User: The target is bacterioferritin from Methanosarcina.

Target sequence: MKGNEKMIEHLNARLAEELTAINQYFVHAEMCEDWNYKRLGEVVEKRAITEMKHAEKLIERILFLEGRPIVSNLNEITIGSFVPEMHENDRRAEEGAIKGYNESIRLASEIGDNDTKSLLESILKEETEHIDWIEAQLDQISHIGIQNYLAQQIYE

Starting binder: DPRLEELARLVRELAGELLKIARGDTSPESIQRYKDAFAAVGEQLEGFPDPEGDEEDAEILSKKVRMAQRLARWLARQ

Here is the predicted structure of the unmutated complex.
Amino acid sequence: MKGNEKMIEHLNARLAEELTAINQYFVHAEMCEDWNYKRLGEVVEKRAITEMKHAEKLIERILFLEGRPIVSNLNEITIGSFVPEMHENDRRAEEGAIKGYNESIRLASEIGDNDTKSLLESILKEETEHIDWIEAQLDQISHIGIQNYLAQQIYE
Amino acid sequence: DPRLEELARLVRELAGELLKIARGDTSPESIQRYKDAFAAVGEQLEGFPDPEGDEEDAEILSKKVRMAQRLARWLARQ
């Protein structure tokens, strides 16, 4: 089905965000593993895999609309050198993704593309769950201190 | 298949850059090398014309992107 060109442009923008998040979260997961925070690393890895599933759904939708997926284009990757910086950088990435998905949902609604709207809403819900978890981690660090927080991250 | 061999080479370069960053080399230059390595993988996947292409080209691209990223992470852990 030939889709709206601006909608395809938005889907590729979300795809670039997803690919950026995949790479950032995989780097952070590997860093957690190197630091021996295995529990934290497992959770961050699972989040990266969820972003991979989002990218797959976006690619499939772009192709259904007879667009061309762009998979070589990344936005800025922001790597933290310690756990609180990692969480803050990831929180900002999720916040940017939520903003972008809301903009694309608005366009899908305006042009009457309800299947794209429904897909993007399902992804947005998962991004909201990601930022809620990250904010909870930052709150825990604030309440019990970084050393107590990290001690709980060594074992799964 | 020379195309698969080139993709494998690019994925190994990506895995090497991933490992350097994960071990503490978080400089802007190292992050840029990682981005360039990923872009090369992406360009290889995008520039993969299949003159016998069919309805599976879309699904093949999606699977190749996923496979390349998972393989890079797996190789970095070796």

Expert: All structures and outcomes here are computed predictions, with no binding measurements behind them.

User: Does A22R give the binder better affinity than the starting design has?

Expert: Yes, predicted affinity is better, and A22R is kept. In the binder's first helix, alanine only rests against target E30. Arginine forms a salt bridge with E30 and also reaches target D34, so a long, positive side chain appears to suit this acidic patch.

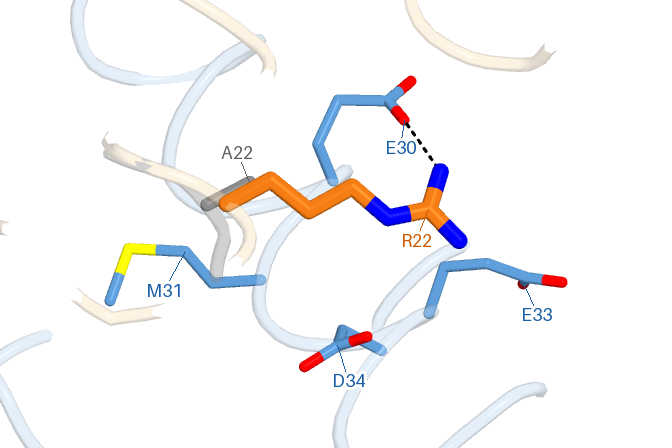
A22R beside target E30, M31, E33 and D34, with the old side chain gray, the new one orange and target residues blue. Each close-up shows one of several predicted models, with close polar atoms joined by dashes; the text counts only contacts that most of the models share.

User: Does the variant with R22L and V65Q enhance binding?

Expert: No, it greatly reduces predicted binding, and the binder cannot be placed reliably. Leucine cannot keep the salt bridge to target E30, and glutamine puts a polar group where binder V65 met target V71. Either could be responsible.

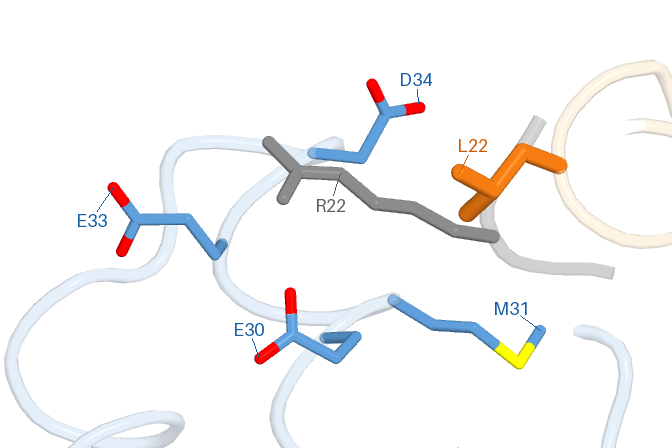
R22L, overlaid on the earlier design's pose, near target E30, M31, E33 and D34.

User: Classify the effect of E59K with R66Y on affinity: enhancing, neutral or detrimental?

Expert: Enhancing, by prediction, and both carry forward. In the binder's third helix, Y66 keeps arginine's contact with target M52 but gives up its salt bridge to target E56. Binder position 59, previously without a steady partner, now grazes E56. Reversing its charge may suit that acidic neighbor, though the replacements are not separated.

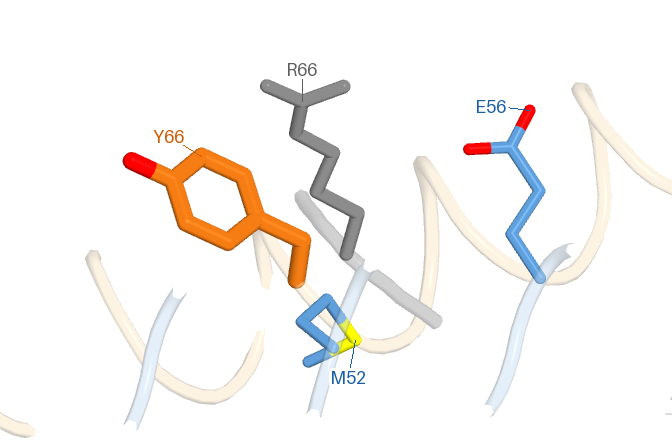
R66Y with target M52 and E56.

User: Real talk, are I21K and R77M bad news for binding?

Expert: Yes, modelled binding suffers badly. Binder I21 skims target V27, M31 and I79, and lysine lies against V27, bringing a charge to a greasy surface. Methionine at binder position 77 loses the salt bridge to target E30, and the one between binder R22 and target D34 also goes. Both replacements plausibly hurt.

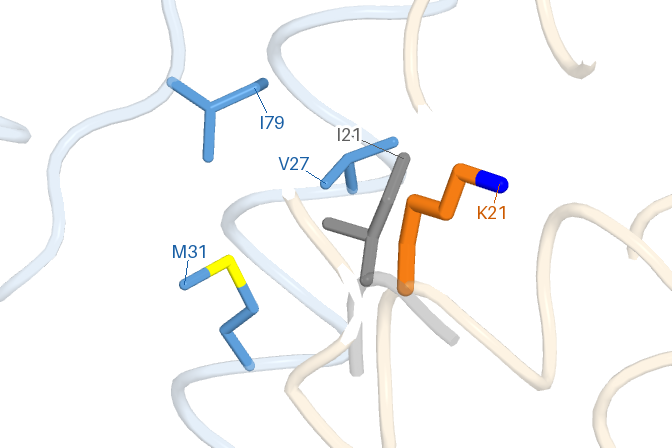
I21K with target V27, M31 and I79.

User: Do Y34L and R73K give better affinity than the best design so far has?

Expert: No, predicted affinity is far poorer, with no dependable pose to inspect. Y34, in the binder's second helix, hydrogen-bonds to target N23 and lies against V27 and I77; leucine cannot make that bond. Binder R73 spans target F26, E30 and E45, which the shorter lysine may not manage.

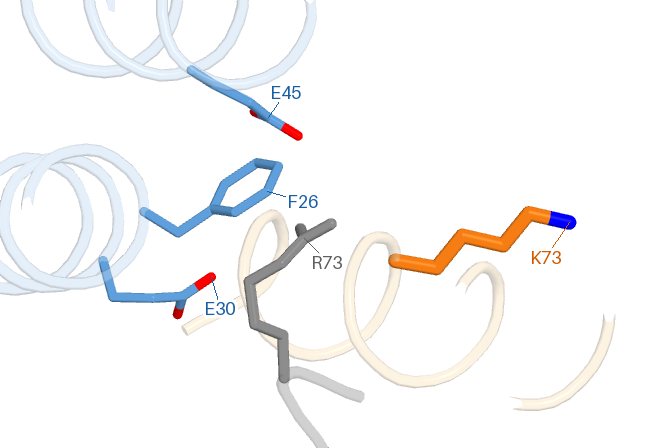
R73K, overlaid on the earlier design's pose, near target F26, E30 and E45.

User: Does the variant with F38Y, K59H and V65T enhance binding?

Expert: No, it reduces computed binding. Binder Y38 gains a hydrogen bond to the backbone of target V71 but loses phenylalanine's contact with target L19. Binder H59 has no steady partner, and T65 only brushes target M52 and V71, where valine sat firmly. Added polarity seems a poor trade for hydrophobic packing here.

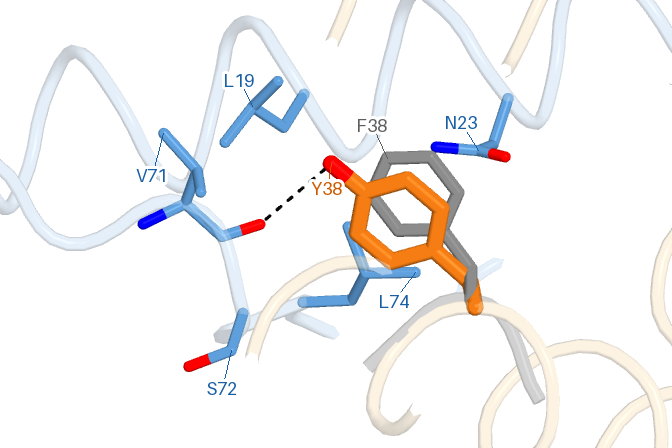
F38Y with target L19, N23, V71, S72 and L74.

User: Is V65L with R70K enhancing, neutral or detrimental for affinity?

Expert: Enhancing in the prediction, so both are kept. Binder L65 still meets target V71 but no longer M52, and binder position 70 has no steady contact either way. A salt bridge appears between binder E46 and target R68, but contacts at the replaced positions do not explain the gain.

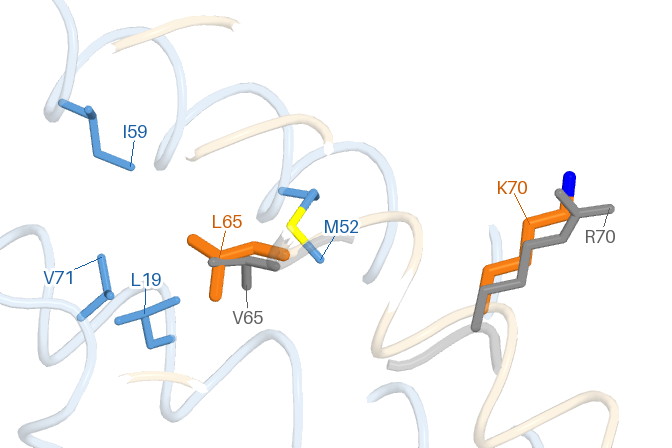
V65L and R70K with target L19, M52, I59 and V71.

User: Are E55D, Y66F and R73W bad news for binding?

Expert: Yes, predicted binding suffers. Binder D55 withdraws from the like-charged target E60, and F66 spreads from target M52 onto L19, I22, A55 and E56. However, binder W73 trades arginine's salt bridge with target E45 for nonpolar contacts, and binder R22 loses its bridge to target D34. The extra packing may not repay the lost charge pairs.

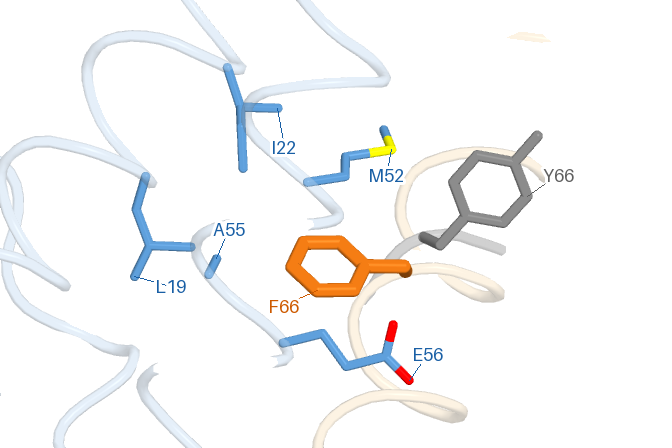
Y66F with target L19, I22, M52, A55 and E56.

User: Do I21M and Y66S improve affinity over the best design so far?

Expert: No, predicted affinity is about equal, and neither is kept. Binder M21 settles more firmly than isoleucine on target V27 and I79, while S66 still touches target M52. Either the tyrosine ring is dispensable at this stage, or the replacements offset each other.

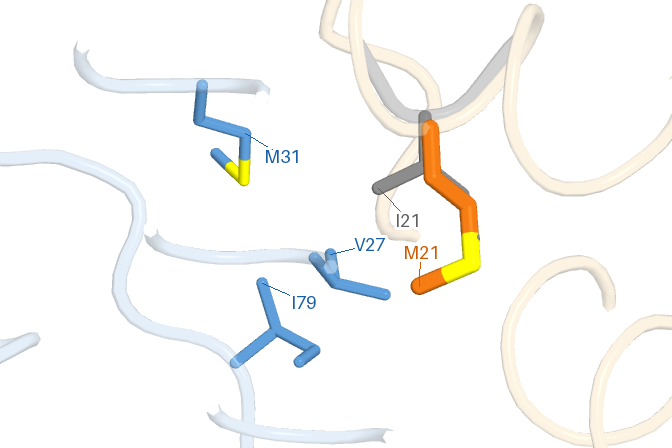
I21M with target V27, M31 and I79.

User: Does the variant with R77M alone enhance binding?

Expert: No, it reduces modelled binding. Arginine, near the binder's end, forms a salt bridge with target E30, which uncharged methionine hardly reaches. Binder R73 picks up a bridge to E30, apparently without making up the loss. This single replacement argues for a positive charge at position 77.

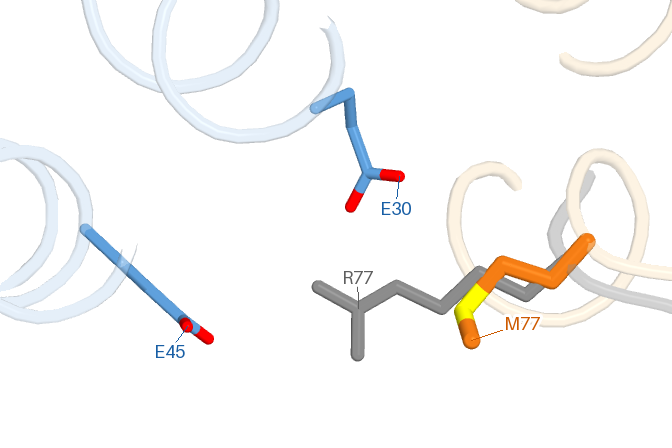
R77M with target E30 and E45.

User: How would you classify I31V with Q69L: enhancing, neutral or detrimental?

Expert: Enhancing for predicted affinity, and both carry forward. Binder V31 keeps isoleucine's contacts with target I77 and I79. Binder L69 lies against target F26 as glutamine did, and is plausibly a better match for that nonpolar ring. Binder S62 also gains a hydrogen bond to target E56, and binder R73 a salt bridge to target E30. Neither replacement can take sole credit.

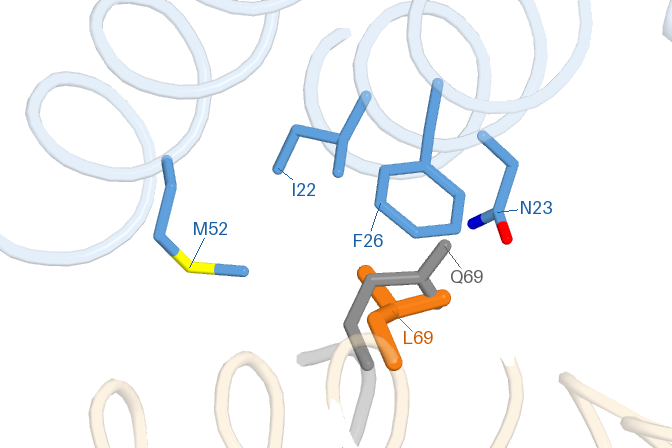
Q69L with target I22, N23, F26 and M52.

User: Real talk, are A39L, A58M and K59P bad news?

Expert: Yes, computed binding suffers severely, and the binder shifts position. Its L39 leans more on target S72, but M58 loses alanine's contacts with target I59 and E60, and P59 loses lysine's with target E56. Proline may distort the third helix, and methionine may be too large for alanine's place.

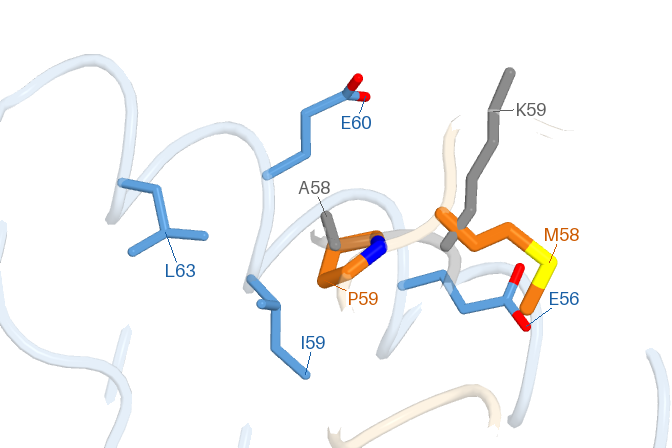
A58M and K59P with target E56, I59, E60 and L63.

User: Do G42A, P49F and D50E give better affinity than the best design so far has?

Expert: Yes, expected affinity is better, and all three are kept. In the binder's second helix, glycine scarcely reaches target V71 and S72, whereas alanine's methyl group rests on both. Alanine also generally favors a helix. Binder loop positions 49 and 50 have no steady contact before or after, while binder Y66 gains contact with target F26 and a hydrogen bond to E45. G42A is the easiest to explain, but it is not isolated.

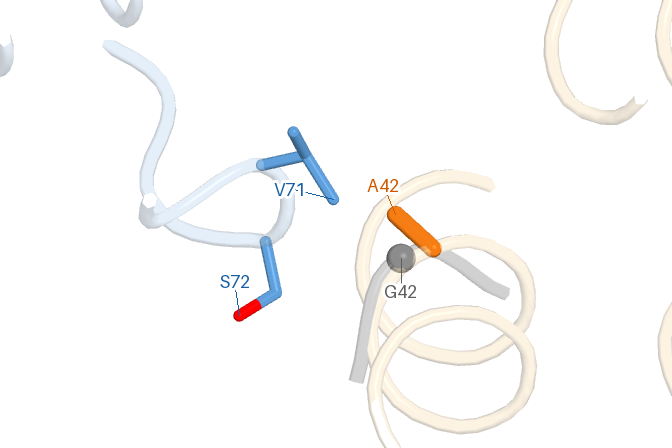
G42A with target V71 and S72.

User: Does the variant with A42V and A58L enhance binding?

Expert: No, it reduces predicted binding. Binder V42 still meets target V71 and S72, but binder E46 loses its hydrogen bonds to their backbone. Binder L58 touches target L63 instead of I59 and E60. The bulkier side chains may wedge apart surfaces that alanine lets sit close.

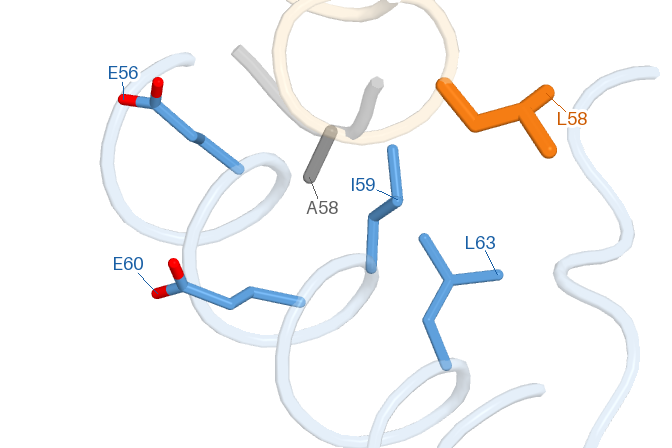
A58L with target E56, I59, E60 and L63.

User: Classify E46Q: enhancing, neutral or detrimental?

Expert: Neutral for predicted affinity, and it is not kept. Glutamate hydrogen-bonds to target V71 and S72. Glutamine stays against V71 but bonds instead to target R68 and the backbone of P69. One polar network seems to substitute for another, so the charge looks inessential.

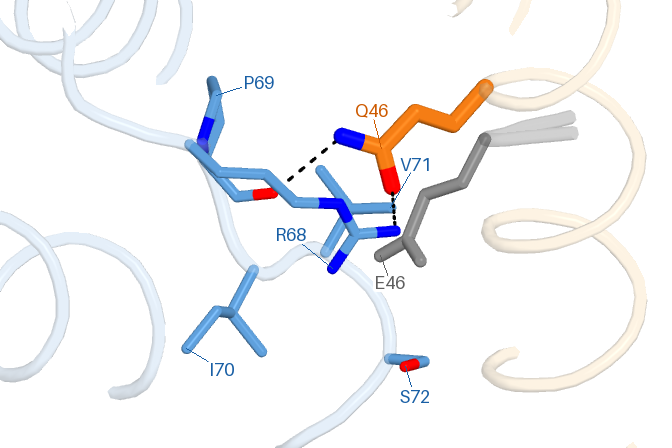
E46Q with target R68, P69, I70, V71 and S72.

User: Are Y34D and E55L bad news for binding?

Expert: Yes, modelled binding suffers greatly. Binder D34 keeps a hydrogen bond to target N23 but loses the ring's packing against N23, V27 and I77. Binder L55 removes a like-charge pairing with target E60, which ought to help. This suggests that tyrosine's bulk matters beyond its hydrogen bond, though the replacements come together.

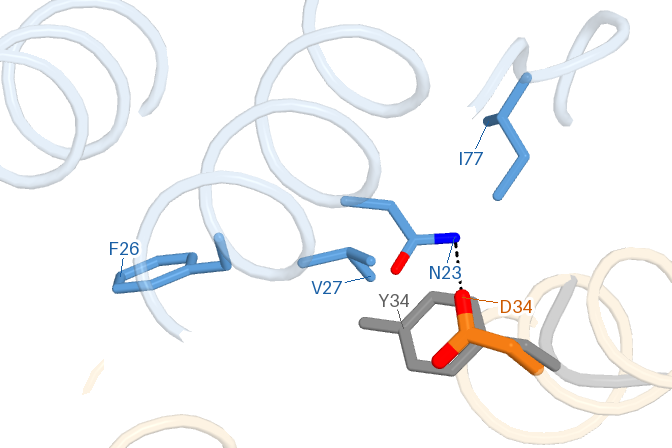
Y34D with target N23, F26, V27 and I77.

User: Do L69H and K70E improve affinity over the best design so far?

Expert: No, predicted affinity is poorer. Binder H69 stays on target F26 and adds a hydrogen bond to N23. But where binder K70 only grazed F26, glutamate brings a negative charge near target E45, and binder Y66 loses contact with F26. Repulsion and lost packing may outweigh the new bond.

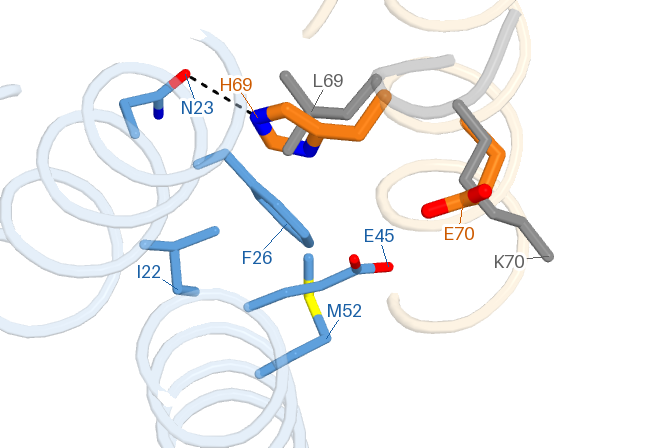
L69H and K70E with target I22, N23, F26, E45 and M52.

User: Does the variant with E46Y and G53Y enhance binding?

Expert: No, predicted binding is essentially unaltered, and neither is kept. Binder Y46 lies on target P69 and V71 without glutamate's hydrogen bonds. In the binder's loop, Y53 covers target I59 and L63, where glycine only skimmed L63. New packing may balance the lost bonds.

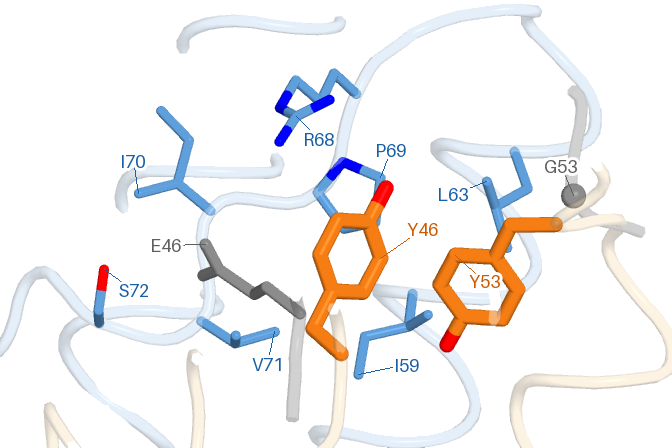
E46Y and G53Y with target I59, L63 and the stretch from R68 to S72.

User: Which design is best overall?

Expert: The one carrying A22R, I31V, G42A, P49F, D50E, E59K, V65L, R66Y, Q69L and R70K. It is predicted to bind far better than the start, with a confidently modelled interface.

Final binder: DPRLEELARLVRELAGELLKIRRGDTSPESVQRYKDAFAAVAEQLEGFFEPEGDEEDAKILSKKLYMALKLARWLARQ

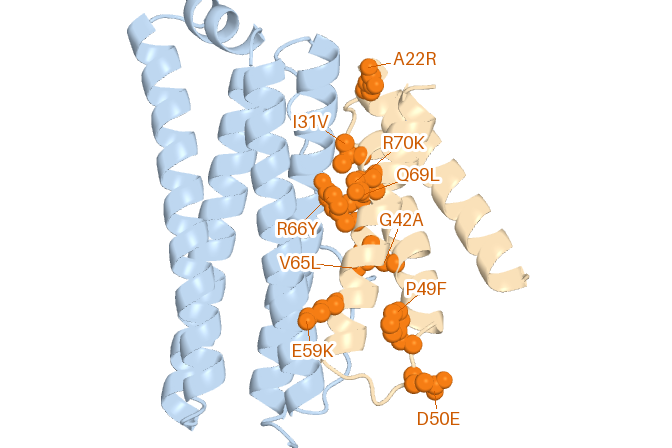
The whole final complex, with the target pale blue, the binder pale orange and side chains that differ from the start as orange spheres.

User: What does this target want from a binder?

Expert: The predictions favor arginines at binder positions 22, 73 and 77, facing the target's acidic E30, D34 and E45. Positions 22 and 77 have the clearest support, from single replacements.

They also favor a largely hydrophobic center: aromatic binder Y34 and F38 over target L19, N23, V27, L74 and I77, binder V31 on target I77 and I79, and binder L65, Y66 and L69 against target F26, M52 and V71. Alanine seems the best fit at binder positions 42 and 58, where the chains come close. Binder position 46 is more tolerant, with glutamate or glutamine bonding to the target loop.

They disfavor variants that remove those arginines or the ring at binder position 34, put polar groups at 65 or a charge at 21, place an acid near target E45, enlarge the close-fitting alanines, or put proline in the third helix. Most of these warnings are inferences from combined replacements.